Mutating a nanobody against the C-terminal domain of GspB

The starting design is a nanobody of 120 residues, modelled against a GspB C-terminal domain-containing protein from the type II secretion system of Pseudomonadota. Every structure and outcome here is computed, and none has been checked by experiment.

Target sequence: MRFSDLPVEVQVEIPKLQITVHAYSPVPKERLVGINDLLLREGGSVSPDLKLEQITPDGMVMTYKGYRFRRGVR

Starting nanobody: QVQLVETGGGLVQAGGSLRLSCAASGNINAYDLMGWFRQAPGKQRELVAAISRDDSTNYADSVKGRFTISRDNTKGSVYLQMNSLKPEDTAVYYCAALTELSPNMLRIYWGRGTQVTVSS

Co-folded model of the target and the binder:
């Protein structure tokens, strides 16, 4: 499910994220995403309700309050 | 606060070499990682090379064998030796210092960047 497929009321709750770094690797420990002034590995949290679940070759999978969605790097 | 100052950028012909330097405020052993990122126009900023507190290094596949990261704890400096440069290496190069906040989250401190342009 892409971010744009989420209910509109959910979309407006998720803060605007500035993706500064996106690095994918077949080796999970080498995967990184930079969001604002944070660098996250899979399982890291952007905020208490917003987690980076998986880093993919073209983006990432995040979870917010039980919603699981895909997002690109833009 | 953390201050990172990059020098050594410039214009160079393909096949040439440059050495980037990054002067960090304070004791560079206070950071878990130091490294270099680069950003070409219209692209995301990507990791180029990193060096950990124990001198372990990590390189992007695109620069392995051509670039070497090193540090001098006495001067508080991190270096990037760039050899066999290609036009594809053209980017703004940023020094970065990283501190671990939790196992899956690091704080990044960015330098201002230095332009590297590789002409064909």
């Amino acid at each position: 499910m892409r971010f744009s497929d989420l209910p509109v009321e959910v979309q407006v709750e998720i803060p605007k994220l500035q993706i500064t770094v996106h690095a994918y690797s077949p080796v999970p420990k080498e995967r990184l995403v930079g969001i604002n002034d944070l660098l996250l590995r899979e399982g890291g949290s952007v905020s208490p309700d917003l987690k980076l679940e998986q880093i993919t070759p073209d983006g990432m999978v995040m979870t917010y309050k039980g919603y699981r969605f895909r997002r690109g790097v833009r | 606060q953390v201050q990172l100052v990059e020098t050594g950028g410039g214009l160079v012909q393909a096949g040439g070499s440059l050495r980037l330097s990054c002067a960090a405020s304070g004791n560079i052993n206070a950071y878990d990682l130091m490294g270099w990122f680069r950003q070409a126009p219209g692209k995301q900023r990507e990791l180029v090379a990193a060096i950990s507190r124990d001198d372990s290094t990590n390189y992007a596949d695109s620069v392995k064998g051509r670039f070497t990261i090193s540090r001098d704890n006495t001067k508080g400096s991190v270096y990037l030796q760039m050899n066999s440069l290609k036009p594809e290496d053209t980017a703004v190069y940023y020094c970065a210092a990283l501190t671990e906040l939790s196992p899956n989250m690091l704080r990044i401190y960015w330098g201002r960047g230095t332009q590297v342009t590789v002409s064909s």

Residues are numbered sequentially along each chain, without an antibody numbering scheme. The nanobody's CDR3 loop lies along a short target strand, where the backbones of its Asn104, Leu106 and Ile108 hydrogen-bond to those of target Arg41, Leu39 and Asp37, respectively. Between them, Met105 rests against target Leu38 and Leu40, and Arg107 forms a salt bridge with target Asp37.

The framework supplies a second patch. Its Phe37 and Trp110 cover target Val21, its Arg45 pairs backbones with target Thr20, and its Gln44 hydrogen-bonds to the backbone of target Val73. Each trial mutates the baseline, the best design so far, and is compared with it.

Trial 1, N104H, ranks worse. The original asparagine lies against target Arg41 and Gly43 and hydrogen-bonds to the backbone of target Glu42. With histidine the nanobody cannot be placed reliably, perhaps because a ring fits poorly against this loop.

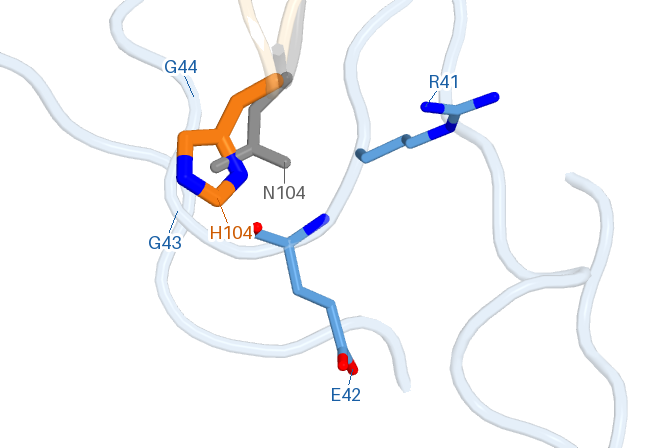
N104H beside target Arg41, Glu42, Gly43 and Gly44, with the old side chain in gray, the new one in orange and the target's residues in blue. In every panel, a dashed line is a polar contact in that particular model; the description keeps to bonds found in a majority of the models.

In trial 2, N104V ranks better and becomes the baseline. Valine keeps the backbone bond to target Arg41 and extends its packing to target Gly44. The bond to target Glu42 disappears, as does one from the nanobody's Gly42 to target Arg74. Glycines leave the backbone exposed, so a compact side chain may gain by settling closely against them.

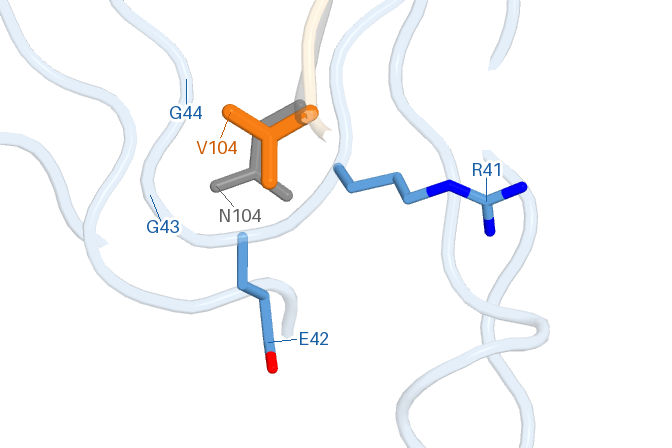
N104V with target residues Arg41 to Gly44.

Trial 3 makes L101F, which is predicted to be very harmful. Leu101, in CDR3, only grazes target Leu38, yet with phenylalanine the model finds no dependable arrangement of the complex. The ring may crowd its surroundings.

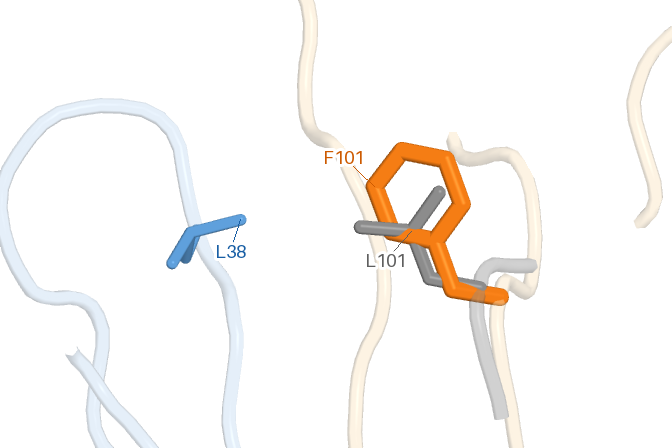
L101F near target Leu38.

L101V, in trial 4, ranks worse. The shorter valine loses the light touch on target Leu38. With both a larger and a smaller residue faring worse, leucine's size and shape seem to suit the position.

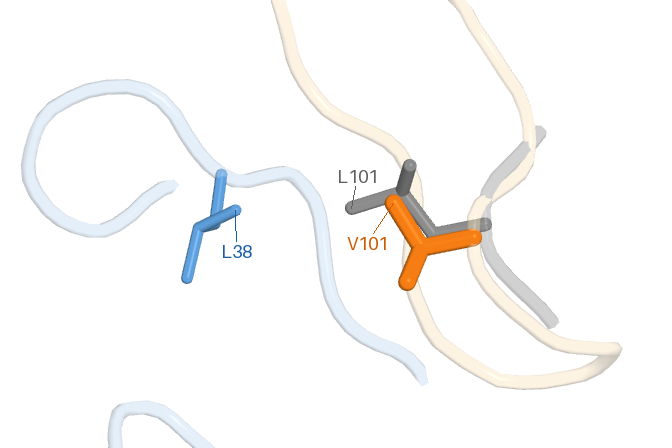
L101V near target Leu38.

With M105F, trial 5 ranks far worse. In the baseline, methionine lies across target Leu38, Leu40 and Ser45, whereas the mutant has no reliable binding geometry. Phenylalanine is also hydrophobic, but its rigid ring probably cannot adapt to this surface as methionine does.

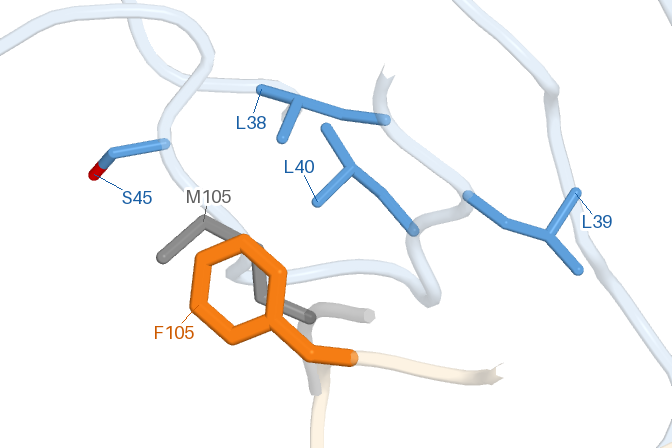
M105F with target Leu38, Leu39, Leu40 and Ser45.

Trial 6 combines L98V/L101M/R107P and is predicted to be very harmful. Leu98 and Leu101 had brushed target Leu39 and Leu38, and Arg107 had paired with target Asp37. The complex is now too uncertain to read. Proline is a plausible cause, since it removes the charge and constrains a backbone between two hydrogen-bonded residues, but the mutations are not separated.

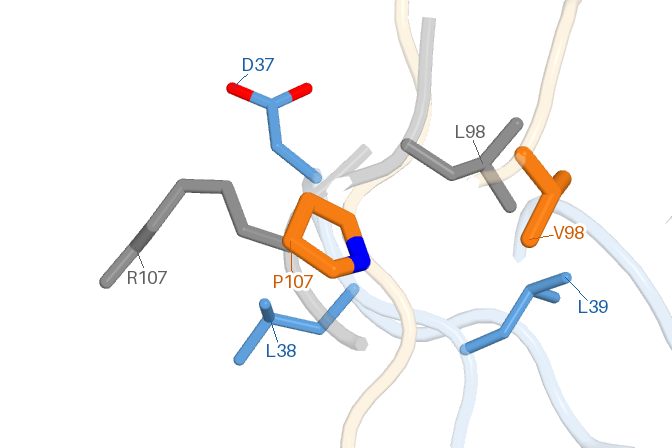
R107P and L98V with target Asp37, Leu38 and Leu39.

Trial 7, V104E, ranks worse. The backbone bond to target Arg41 survives, but of valine's packing only the contact with target Gly43 remains. No salt bridge to that arginine appears, so the long, charged side chain seems to give up fit for no return.

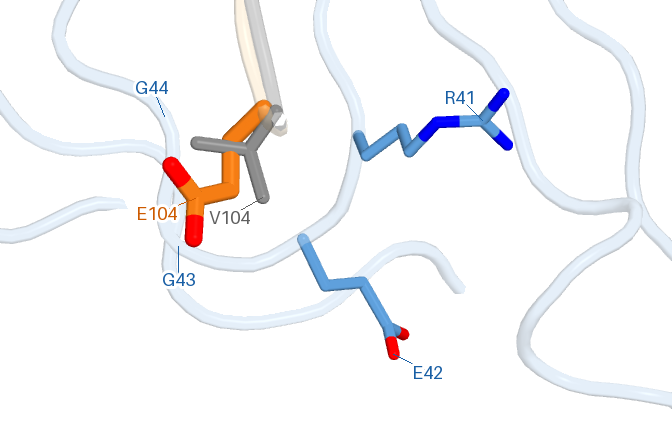
V104E beside target residues Arg41 to Gly44.

In trial 8, L106Q also ranks worse. Glutamine holds the same backbone bond to target Leu39 as leucine, while the framework bond from Arg45 to target Thr20 is lost. The nanobody may have shifted, though the local contacts do not show why.

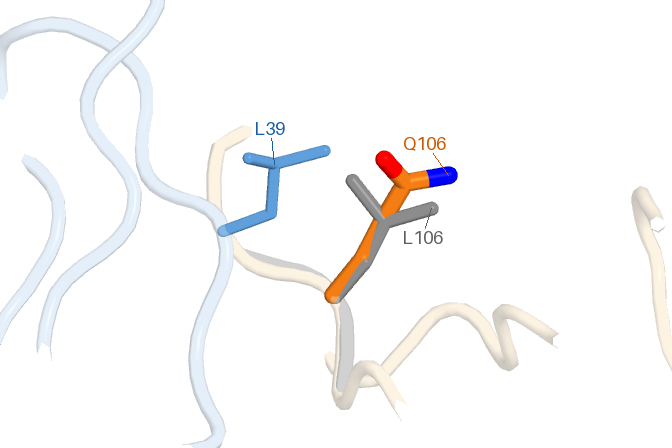
L106Q next to target Leu39.

The L33Y/S102T/V104D combination of trial 9 is predicted to be harmless, with no gain, and the baseline stays. Positions 33 in CDR1 and 102 in CDR3 make no consistent target contact before or after. Aspartate keeps the backbone bond and packing with target Arg41 but leaves target Gly43 and Gly44. It is tolerated, at least in this company.

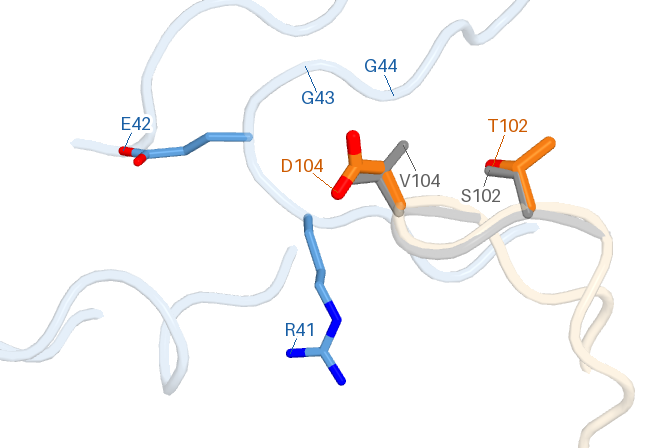
V104D and S102T with target residues Arg41 to Gly44.

Trial 10, L106W, ranks better and is carried forward. Leucine offered only its backbone bond to target Leu39. Tryptophan keeps that bond and also lies against target Leu39 and Arg41. A broad indole ring suits both a leucine and the long side chain of an arginine, and this added coverage probably explains the gain.

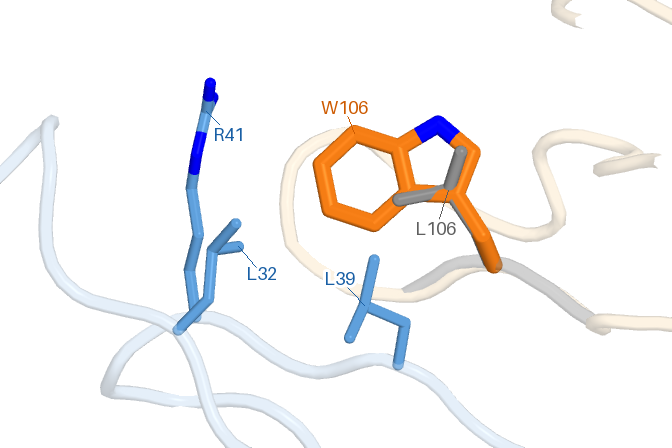
L106W with target Leu32, Leu39 and Arg41.

P103R/V104F/M105L ranks worse in trial 11. Arginine at 103 only skims target Arg41, as proline did. Phenylalanine at 104 retains target Arg41 and Gly43 but loses Gly44, and leucine at 105 retains target Leu38 and Leu40 but loses Ser45. Either loss could matter, as could the new positive charge near a target arginine.

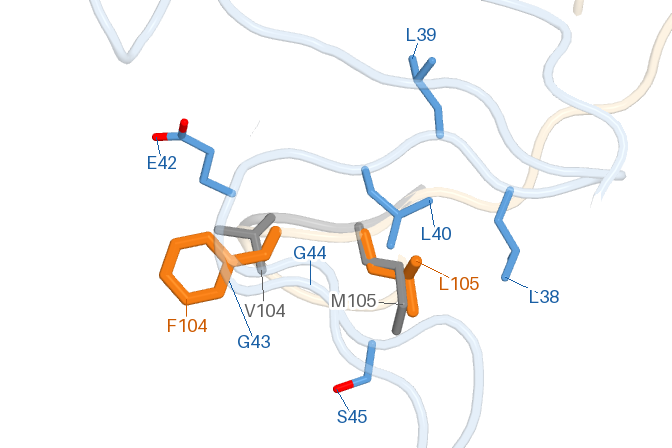
V104F and M105L with target Leu38 to Leu40 and Glu42 to Ser45.

Trial 12 introduces M105W, predicted to be very harmful. Methionine's contacts with target Leu38, Leu40 and Ser45 give way to a complex that cannot be modelled with confidence. Together with phenylalanine, this suggests little room for an aromatic ring at 105. Neighbors in a strand point in opposite directions, so what suits 106 need not suit 105.

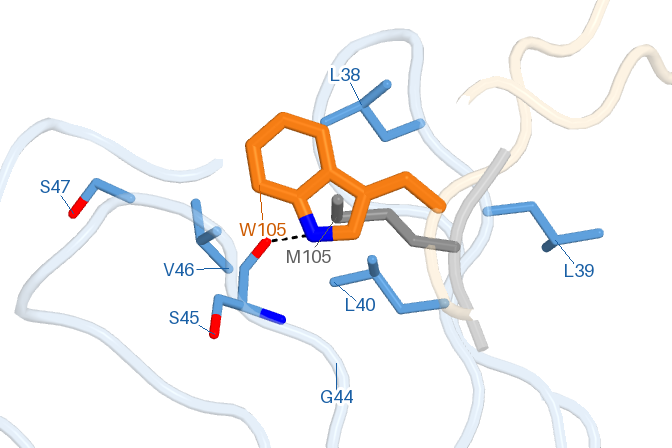
M105W with target Leu38 to Leu40 and Gly44 to Ser47.

In trial 13, W106M ranks worse. Methionine preserves the backbone bond and packing with target Leu39 but no longer covers target Arg41. This supports the inference that tryptophan helps by spanning both residues.

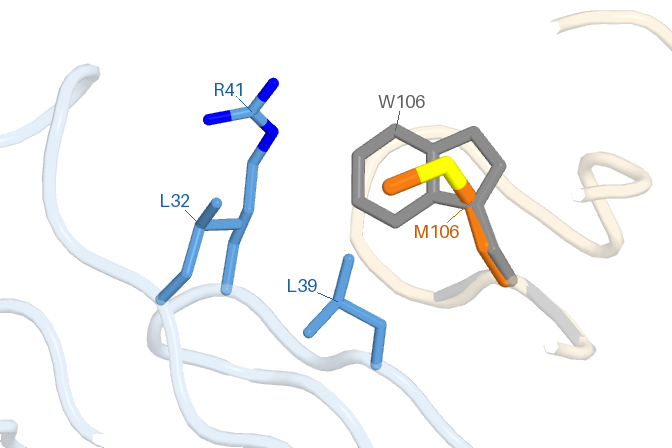
W106M with target Leu32, Leu39 and Arg41.

Trial 14, T99N/V104N/M105A, is predicted to be helpful, and all three mutations enter the baseline. Position 99 in CDR3 has no lasting target contact as either residue. The restored Asn104 regains its hydrogen bond to the backbone of target Glu42, giving up valine's packing against the target glycines. Ala105 makes only light contact with target Leu39, Leu40 and Ser45.

Asparagine ranked below valine earlier, so its value may depend on its neighbors. A small residue at 105 might let the strands settle together, but no mutation here can be credited alone.

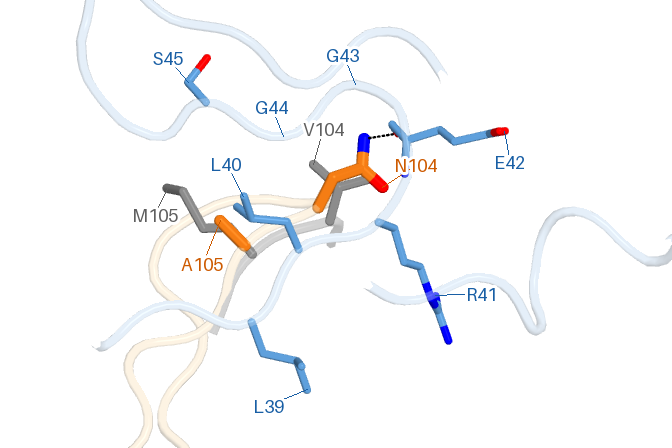
V104N and M105A with target residues Leu39 to Ser45.

Trial 15 makes S56D, which ranks about level and is not kept. Neither serine nor aspartate at this CDR2 position engages the target, so the new charge has no evident partner there.

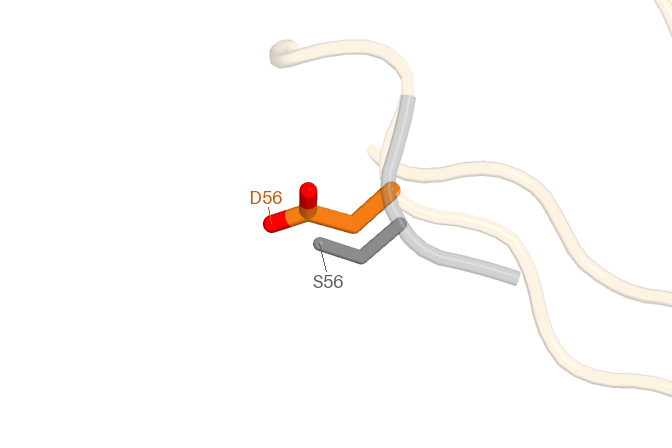
S56D, with no target residue close enough to draw.

N58D, in trial 16, is predicted to be harmless and leaves the baseline in place. This CDR2 position also lies away from the target, and exchanging its amide for a carboxylate adds no contact.

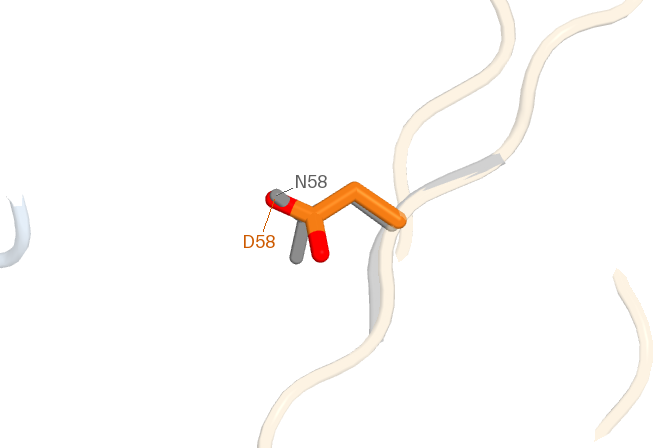
N58D, with no target residue within drawing range.

For A30Q/S56D/E100T in trial 17, the ranking is essentially unchanged, and the mutations are dropped. They fall in CDR1, CDR2 and CDR3, respectively, and none of the old or new residues touches the target consistently.

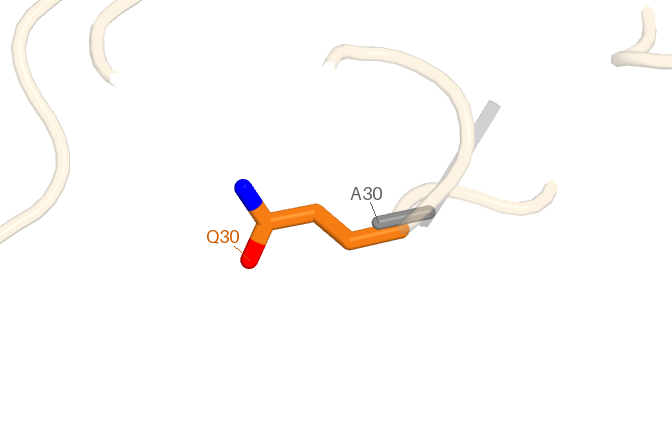
A30Q, with no target residue near enough to show.

Trial 18, I108R, ranks far worse. Isoleucine pairs backbones with target Asp37 and sits against both that residue and target Leu38. With arginine, no convincing placement emerges. The nearby aspartate might seem an inviting partner, but a long, charged side chain probably cannot replace the nonpolar packing.

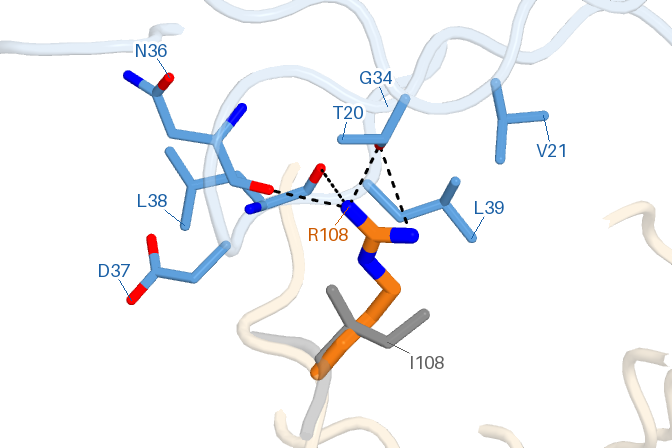
I108R with target Thr20, Val21 and Asn36 to Leu39.

The best design is the baseline from trial 14, which differs from the start by T99N/M105A/L106W. It ranks far better than the starting nanobody, although its predicted interface is only moderately confident.

Final nanobody: QVQLVETGGGLVQAGGSLRLSCAASGNINAYDLMGWFRQAPGKQRELVAAISRDDSTNYADSVKGRFTISRDNTKGSVYLQMNSLKPEDTAVYYCAALNELSPNAWRIYWGRGTQVTVSS

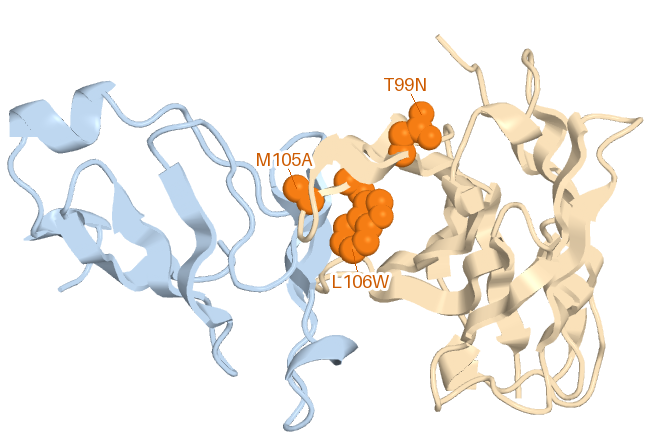
The final complex, with the target in pale blue, the nanobody in pale orange and the side chains that differ from the start as orange spheres.

Against this target, the predictions favor a CDR3 whose positions 104, 106 and 108 pair backbones with target Arg41, Leu39 and Asp37. They favor tryptophan at 106 to cover target Leu39 and Arg41, nonpolar isoleucine at 108 against target Leu38, and leucine at 101. Position 104 does best with a compact side chain, valine or asparagine depending on context, and alanine serves at 105 in the best combination. That design also retains the salt bridge from Arg107 to target Asp37 and the unmutated framework patch, with Phe37, Gln44 and Trp110 around target Val21 and Arg45 bonded to target Thr20.

The predictions disfavor aromatic rings at 101 and 105, valine at 101, histidine or glutamate at 104, glutamine at 106, arginine at 108 and, less certainly, proline at 107. The mutations tried in CDR1 and CDR2, away from the interface, bring no predicted gain.